# Fitting a nanobody to a glyoxalase-family protein

The surface this nanobody covers is a patch of beta sheet bordered by loops, on a glyoxalase/bleomycin resistance protein/dioxygenase. It is largely hydrophobic. The strands present a leucine and a tryptophan, the loops add methionines and aromatic rings, and a pair of glycines leaves a stretch of backbone accessible.

Target sequence: MIAYVTIGAIDGDKSGDFYDAFFDPIGSERKLAGGGWIGYGKTGPGKTMMDCDTAICSPFDGKAARAGNGIMVAYAAPSPEAVKAAYDGGMKNGGTDEGAPGFRPPDAKSGFYAAYLRDPTGNKLCVFCVVQ

Starting nanobody: EVQLVESGGGLVQPGGSLTLSCAASGFTEPNLFMAWYRQAPGKKRELVAGIFTDGDANYMDSVKGRFTISRDNAKNSVYLQMNSLRAEDTAVYYCATGVMDGGHLLFFFRESFLWGQGTLVTVSS

Predicted structure:
Amino acid sequence: MIAYVTIGAIDGDKSGDFYDAFFDPIGSERKLAGGGWIGYGKTGPGKTMMDCDTAICSPFDGKAARAGNGIMVAYAAPSPEAVKAAYDGGMKNGGTDEGAPGFRPPDAKSGFYAAYLRDPTGNKLCVFCVVQ
Amino acid sequence: EVQLVESGGGLVQPGGSLTLSCAASGFTEPNLFMAWYRQAPGKKRELVAGIFTDGDANYMDSVKGRFTISRDNAKNSVYLQMNSLRAEDTAVYYCATGVMDGGHLLFFFRESFLWGQGTLVTVSS
Repeated sequence: MIAYVTIGAIDGDKSGDFYDAFFDPIGSERKLAGGGWIGYGKTGPGKTMMDCDTAICSPFDGKAARAGNGIMVAYAAPSPEAVKAAYDGGMKNGGTDEGAPGFRPPDAKSGFYAAYLRDPTGNKLCVFCVVQ
Repeated sequence: EVQLVESGGGLVQPGGSLTLSCAASGFTEPNLFMAWYRQAPGKKRELVAGIFTDGDANYMDSVKGRFTISRDNAKNSVYLQMNSLRAEDTAVYYCATGVMDGGHLLFFFRESFLWGQGTLVTVSS
């Protein structure tokens, strides 16, 4: 399916702080960094620094990164608590709200539980789980 | 034609040291990311250490504090200083690089890596 995704950053340090806080509650971590790149991937036994599926990078052409209209990356979380923690971590680290944690539709008691936000560069994200 | 050539392997006693070298040729620019991998008999090849052109280095946990990766961008060479060697460090060590192609970074997809021939390190009494 998807092997990995790259997400452009205007400020790599600010984006690194955001994604560290966003990924930690959902079981992902910074795997390697350098040369204008920060790689993130799932924690776990047998995982190495090359097991990245998301990379934060400086754009190749040297111009400032910008969000693509209509692009959003959705990350699965293990629970509503992890969704809230990822959202809160992102919001504390330069994120912008695009939809607070909650069920969709709002009055549901099960099903799709999600939050939406933008990273410091304006890239849109979803973090979600499915509640049985 | 691009090549990676490793050297410096050999037999060493536990607690000893070795320096591995990798010369990269046929590249027009220094590779963004260069790495050392190792493969012990019956095991998968594993990333030991990697280094970016800016000198930022990343290590697997079991070698932190014992191994140091470094590079010389002018020579397009990468080195692995291995200290306090242990029997479990016995392996064939491979130099590897992710190929840059018009800003495409391929180091997350190991099938696109260029690999050297390997150099054997044996840690034994």

Residues are numbered sequentially along each chain, without an antibody numbering scheme. All the structures here are computational predictions, and each outcome is calculated from the modelled interface rather than measured.

At the start, the binder's CDR2 loop lays Phe52 along target residues Leu32 to Gly35, while its Asp54 and Asn58 hydrogen-bond to that segment's backbone. In CDR3, Phe108 rests against target Tyr4, Trp37, Cys52 and Ala55. The binder's CDR1 Phe33 and framework Leu47 meet target Met50. Each trial makes substitutions in the current lead, the best design so far.

## Trial 1: L105F

L105F, in CDR3, leaves computed binding about the same. The binder's leucine lies against target Trp37, and so does the phenylalanine that replaces it. The aromatic ring finds no new partner, which suggests that either hydrophobic side chain can serve here. The starting design remains the current lead.

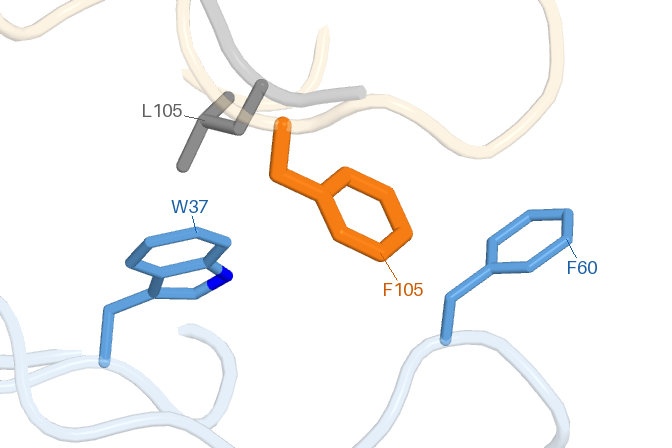
L105F is shown with the old side chain in gray, the new one in orange, and target Trp37 and Phe60 in blue. Throughout, dashed lines are the polar contacts of just the one model drawn; only those that persist from model to model count as bonds in the text.

## Trial 2: G98P, L106P and F109K

Together, the CDR3 substitutions G98P, L106P and F109K give a predicted gain. Binder Phe109 has no lasting contact with the target, whereas Lys109 settles against target Tyr4, and binder Phe108 now reaches target Met50 as well. Before and after, position 98 stays off the target and position 106 only grazes its Tyr4.

Lysine's long chain and positive charge suit an aromatic neighbour, and prolines may steady the loop, but these contributions cannot be separated. All three substitutions are carried forward.

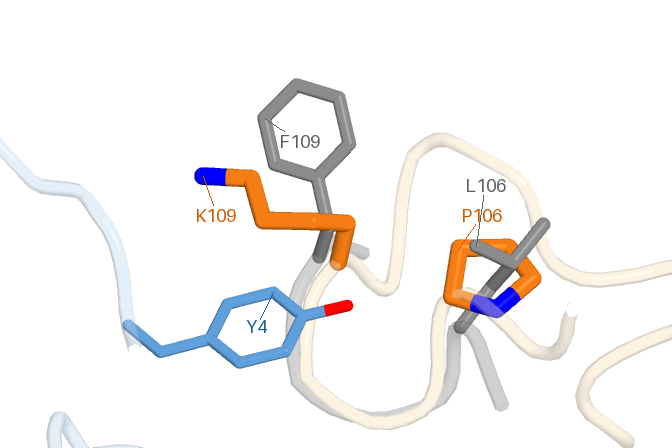
F109K and L106P are shown with target Tyr4.

## Trial 3: L32W, F33Y and F107W

With L32W and F33Y in CDR1 and F107W in CDR3, the design is a poorer predicted binder. In the current lead, binder Leu32 contacts target Gly35 and Trp37. Binder Phe33 and Phe107 both meet target Leu32 and Met50, with Phe107 also against target Trp37.

The variant cannot be placed reliably on the target, so its contacts are unknown. Every replacement is larger, and crowding around this shared patch is a plausible cause. None is kept.

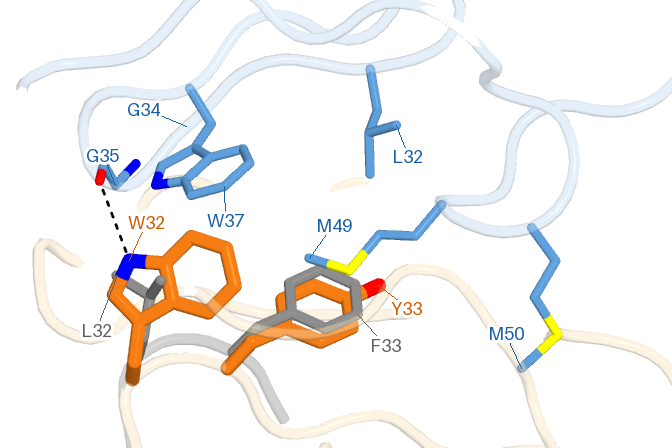
L32W and F33Y appear with target Leu32, Gly34, Gly35, Trp37, Met49 and Met50.

## Trial 4: F33V and D54T

Pairing F33V in CDR1 with D54T in CDR2 brings a predicted loss. Beforehand, binder Phe33 leans on target Leu32 and Met50, and binder Asp54 hydrogen-bonds to the backbone of target Gly35. Afterwards, the binding position is uncertain.

Valine may be too short to replace the ring, and threonine may not reproduce aspartate's hydrogen bond. Either could be responsible, and both are dropped.

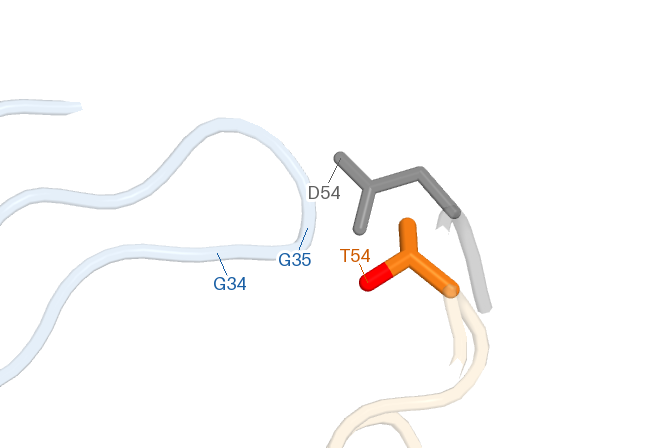
D54T is shown beside target Gly34 and Gly35.

## Trial 5: F107G

F107G sends computed binding sharply down. The CDR3 phenylalanine sits among target Leu32, Trp37 and Met50, and with glycine there the model finds no dependable arrangement of the complex.

This time the loss belongs to a single substitution. Glycine removes the hydrophobic side chain and makes the backbone more flexible, so it probably costs packing, loop shape or both. The current lead stands.

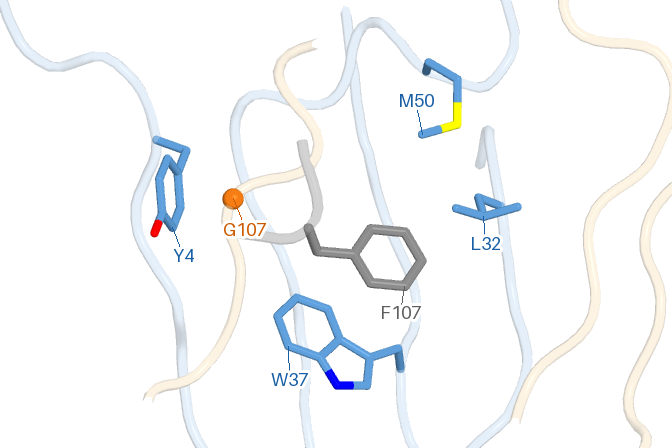
F107G is drawn with target Tyr4, Leu32, Trp37 and Met50.

## Trial 6: D56N and F113Y

When D56N in CDR2 is combined with F113Y in CDR3, computed binding goes up. Binder Asn56 lies against target Gly34 just as the aspartate does, and nearby binder Asp54 now joins it there. Tyr113 only brushes target Met50, which Phe113 contacts more fully.

Removing a negative charge near Asp54 might help CDR2 settle onto the glycines, though the tyrosine could also contribute. Both substitutions enter the current lead.

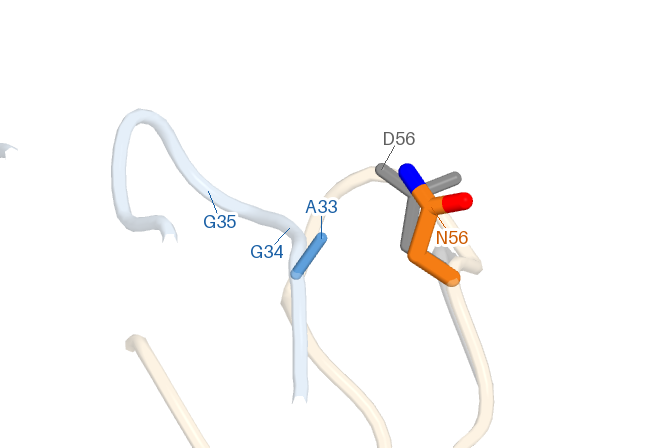
D56N appears alongside target Ala33, Gly34 and Gly35.

## Trial 7: F107L

F107L makes the nanobody a better predicted binder. Where the CDR3 phenylalanine touches target Leu32, Trp37 and Met50, leucine retains only Trp37. Binder Asn58 also loses its hydrogen bond to the backbone of target Ala33, and binder Leu105 comes away from target Phe60.

These thinner contacts do not explain the gain. Taken with the glycine result, it suggests that position 107 benefits from a hydrophobic side chain but does not need a ring. Leu107 is carried forward.

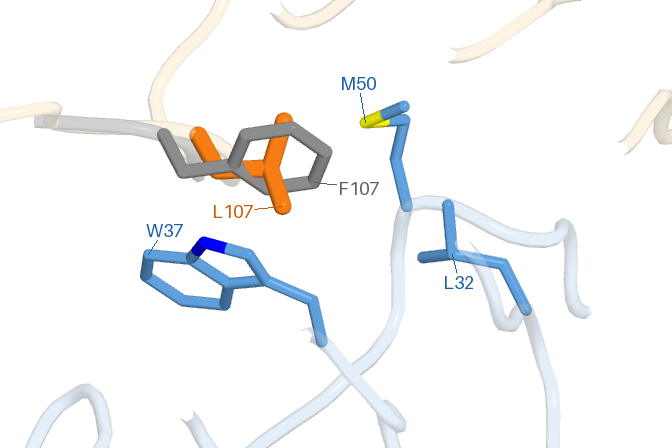
F107L is shown with target Leu32, Trp37 and Met50.

## Trial 8: V99I and L105I

The conservative CDR3 pair V99I and L105I makes no appreciable difference to predicted binding. Neither residue at position 99 engages the target consistently. Binder Leu105 skims target Trp37, and Ile105 skims both that ring and target Tyr4.

Elsewhere, binder Asn58 regains its hydrogen bond to target Ala33, while binder Met100 loses target Phe60. These shifts may offset each other, and the current lead is unchanged.

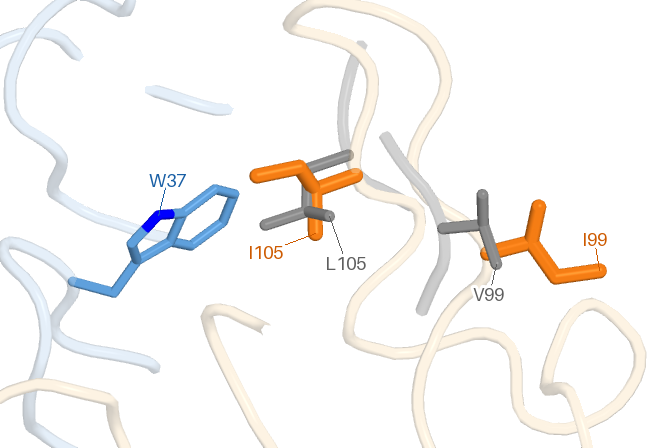
L105I and V99I are drawn with target Trp37.

## Trial 9: F52Y and D54L

F52Y and D54L, both in CDR2, produce a large predicted loss. In the current lead, binder Phe52 covers target Leu32 through Gly35 and Trp37, while binder Asp54 touches target Gly34 and hydrogen-bonds to the Gly35 backbone. The variant's placement is too uncertain to assign contacts.

A leucine side chain cannot form that hydrogen bond, and tyrosine's hydroxyl may be hard to accommodate against the strand. Both explanations are possible, and neither substitution is kept.

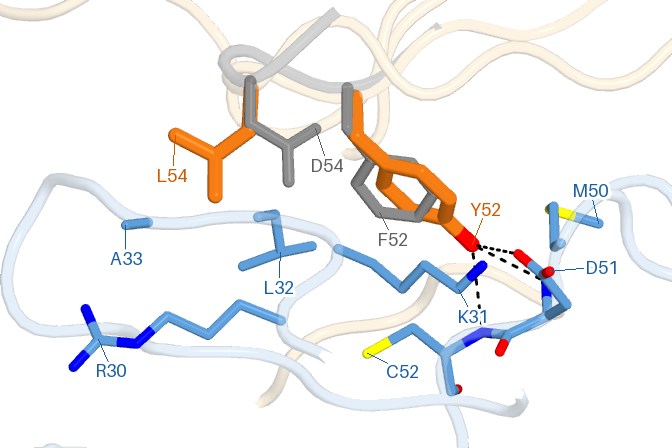
F52Y and D54L are shown with the old binder laid onto the new pose, near target Arg30 to Ala33 and Met50 to Cys52.

## Trial 10: D54Q and G103L

With D54Q in CDR2 and G103L in CDR3, computed binding falls steeply. Binder Gln54 preserves the hydrogen bond to target Gly35 but gives up the packing against Gly34. Leu103 rests on target Phe60, which Gly103 scarcely reaches.

Such modest contact changes do not account for so large a drop. The longer glutamine may fit poorly, or CDR3 may depend on a backbone shape that favors glycine. The pair is discarded.

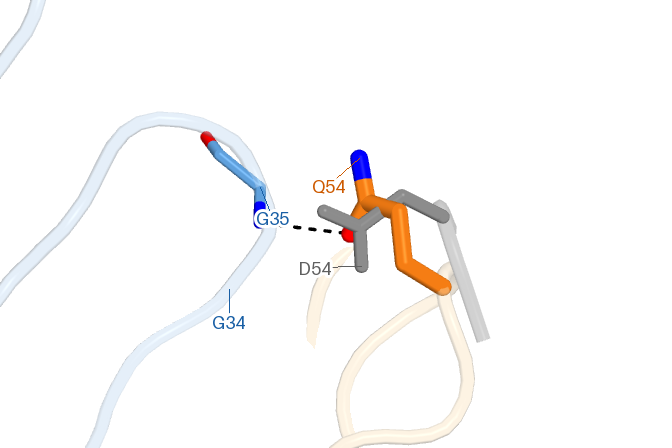
D54Q appears next to target Gly34 and Gly35.

## Trial 11: L32H and F108W

L32H in CDR1 and F108W in CDR3 yield a poorer predicted binder. Binder His32 lacks the leucine's contact with target Gly35. Trp108 keeps the phenylalanine's contacts with target Leu32, Trp37, Met50, Cys52 and Ala55, but exchanges Tyr4 for Gly39.

Binder Phe33 also leaves target Met50, and binder Asn58 trades its contact with target Met49 for a backbone hydrogen bond to target Ala33. The larger ring may displace its neighbours, although the histidine could equally disturb CDR1. The current lead stays.

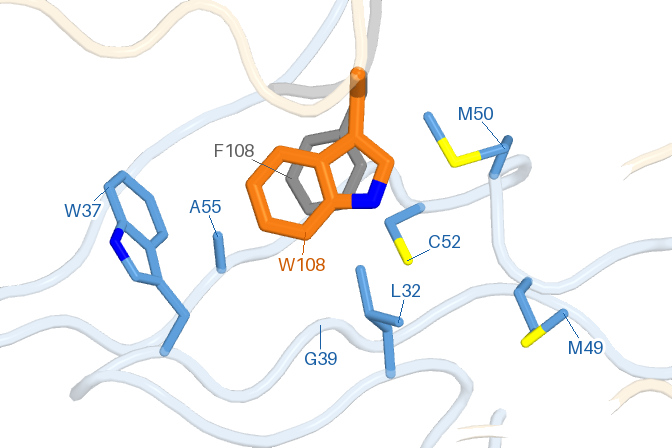
F108W is shown among target Leu32, Trp37, Gly39, Met49, Met50, Cys52 and Ala55.

## Trial 12: L105I

On its own, L105I leaves computed binding essentially level. Leucine and isoleucine both make only glancing contact with target Trp37. Since phenylalanine is also neutral on the starting design, this CDR3 position appears tolerant of different hydrophobic shapes. The current lead retains Leu105.

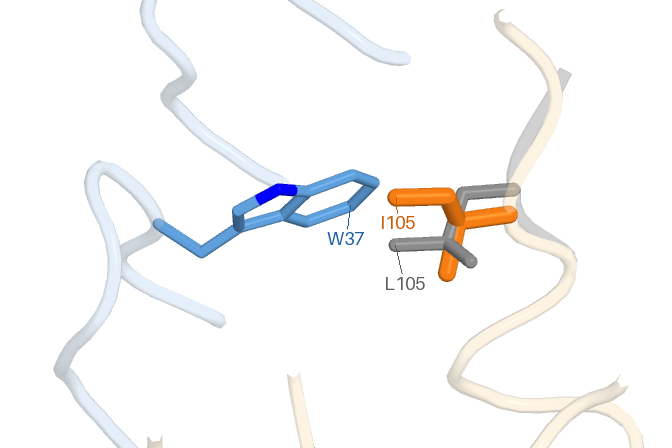
L105I is drawn beside target Trp37.

## Trial 13: Y59W, M100W and Y113A

Combining Y59W in CDR2 with M100W and Y113A in CDR3 results in a heavy predicted loss. The tryptophans keep their predecessors' partners: position 59 brushes target Met49, and position 100 lies against target Phe60. Ala113 loses the tyrosine's light touch on target Met50.

Unchanged CDR3 residues suffer too. Leu107 parts from target Trp37, Phe108 from target Met50, and Lys109 from target Tyr4. This suggests a shift of the loop, though no single substitution can be blamed. All three are dropped.

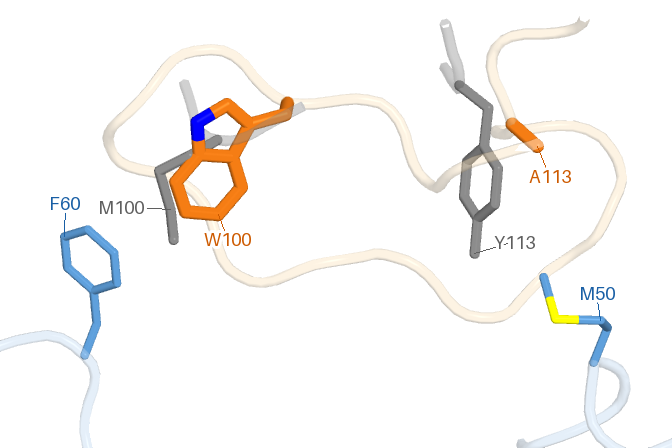
M100W and Y113A appear with target Met50 and Phe60.

## Trial 14: T53N

Predicted binding holds about steady with T53N. Binder Thr53, in CDR2, has no persistent target contact, and asparagine only just reaches target Gly35. Exchanging these small polar residues at the edge of the interface seems to matter little, so the current lead is unchanged.

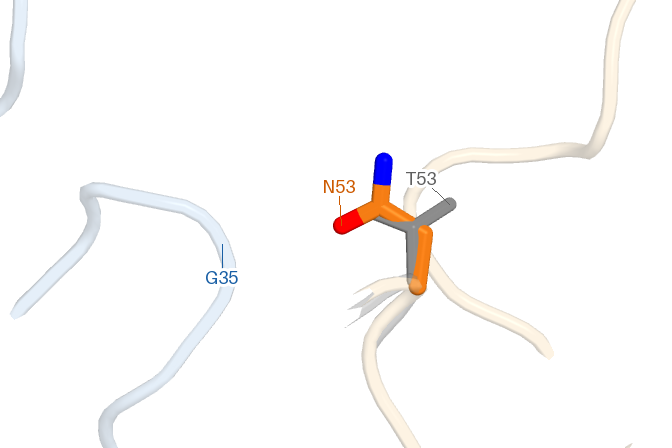
T53N is shown near target Gly35.

## Trial 15: F52G and N56I

The CDR2 substitutions F52G and N56I make a much poorer predicted binder. Of Phe52's broad contact with target Leu32 through Gly35 and Trp37, glycine keeps only a faint touch on Gly35. Position 56 moves from target Gly34 to Ala33, and binder Phe33 and Phe108 both lose target Met50.

Removing the ring plausibly takes away a support for the wider interface, though the isoleucine's effect is not isolated. Neither is carried forward.

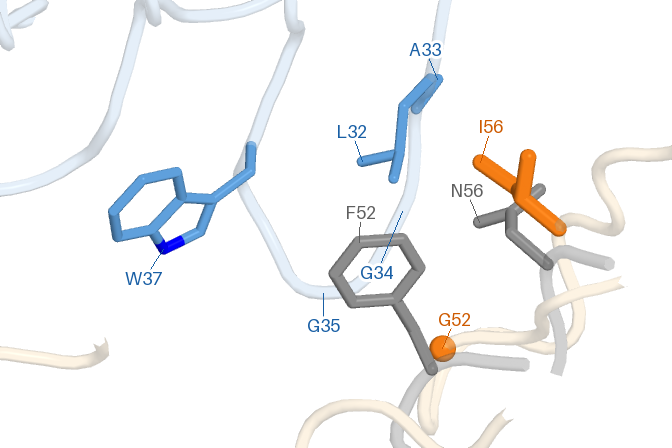
F52G and N56I are drawn with target Leu32 to Gly35 and Trp37.

## Trial 16: T53N and M100P

T53N in CDR2 and M100P in CDR3 together give a predicted gain. Binder Asn53 again grazes target Gly35, and Pro100 takes over methionine's contact with target Phe60. Farther along CDR3, His104 now packs against target Tyr4 and hydrogen-bonds to it.

Because T53N alone is neutral on the same lead, the gain points to M100P, by itself or in concert with Asn53. Proline restricts the backbone and may hold His104 in a useful position. Both substitutions are kept.

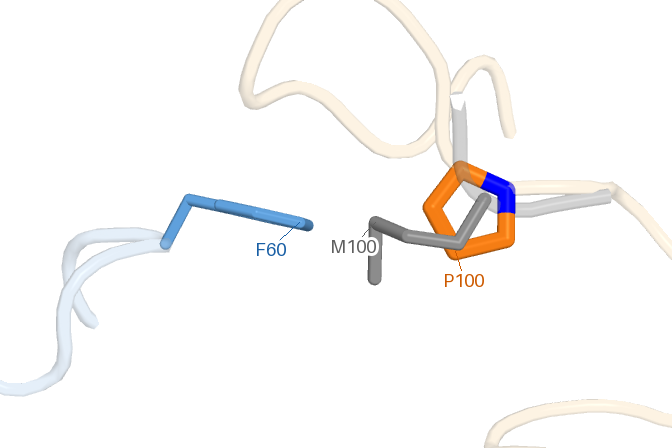
M100P is shown with target Phe60.

## Trial 17: F52T and G103F

After F52T in CDR2 and G103F in CDR3, computed binding goes far down. Binder Thr52 retains target Leu32 but loses Ala33 through Gly35 and Trp37. Despite its size, Phe103 touches target Phe60 as lightly as glycine does.

Binder Phe33 slides from target Met50 to Met49, and binder Asn56 and Asn58 lose target Gly34 and Leu32, respectively. Closer contact between binder Leu105 and target Trp37 does not compensate. Threonine is probably too small to replace the ring, and losing Gly103 may also hurt. The current lead stands.

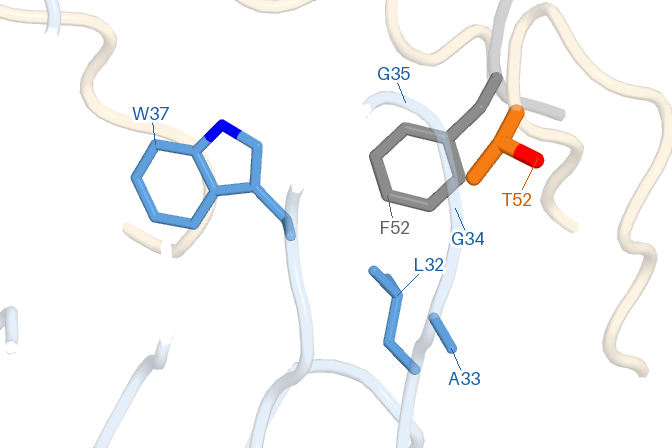
F52T appears with target Leu32 to Gly35 and Trp37.

## The resulting design

The best design overall comes from trial 16 and carries T53N, D56N, G98P, M100P, L106P, F107L, F109K and F113Y. It is a far better predicted binder than the starting nanobody, although confidence in its modelled interface is only moderate.

Final sequence: EVQLVESGGGLVQPGGSLTLSCAASGFTEPNLFMAWYRQAPGKKRELVAGIFNDGNANYMDSVKGRFTISRDNAKNSVYLQMNSLRAEDTAVYYCATPVPDGGHLPLFKRESYLWGQGTLVTVSS

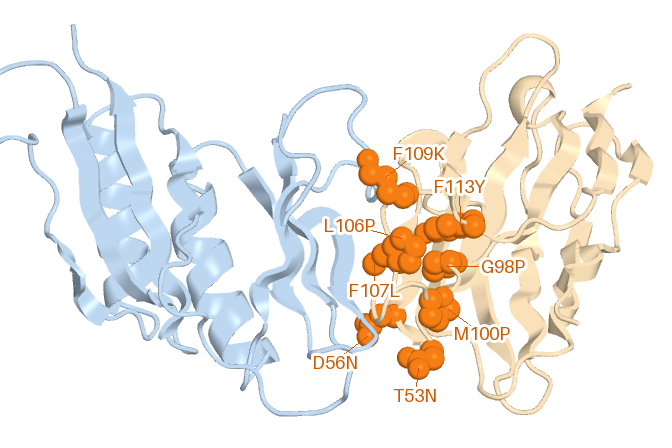
The whole final complex has the target in pale blue and the binder in pale orange, with side chains that differ from the start as orange spheres.

## What this target wants from a binder

The predictions favor phenylalanines at the heart of the interface. Binder Phe52 lies along target Leu32 to Gly35 and reaches Trp37, while binder Phe108 fills the patch formed by target Tyr4, Leu32, Trp37, Met50, Cys52 and Ala55. Beside it, position 107 does best with a medium-sized hydrophobic leucine against target Trp37. Binder Phe33 and Leu47 supply hydrophobic cover for target Met50.

Near the target's glycines, the models favor short polar side chains: binder Asp54 for its backbone hydrogen bond, with Asn56 alongside. The preferred CDR3 is rich in proline, placing Pro100 against target Phe60 and presenting His104 and Lys109 to target Tyr4. The replacements tried alone at binder positions 53 and 105 make little difference.

The clearest thing to avoid is glycine at binder position 107. Every variant that replaces binder Leu32, Phe33, Phe52, Asp54, Gly103 or Phe108 also shows a predicted loss, though always with more than one substitution involved. The same is true of each variant that introduces tryptophan. On this surface, the predictions favor preserving the central rings and the Asp54 hydrogen bond while adjusting the loops around them without adding bulk.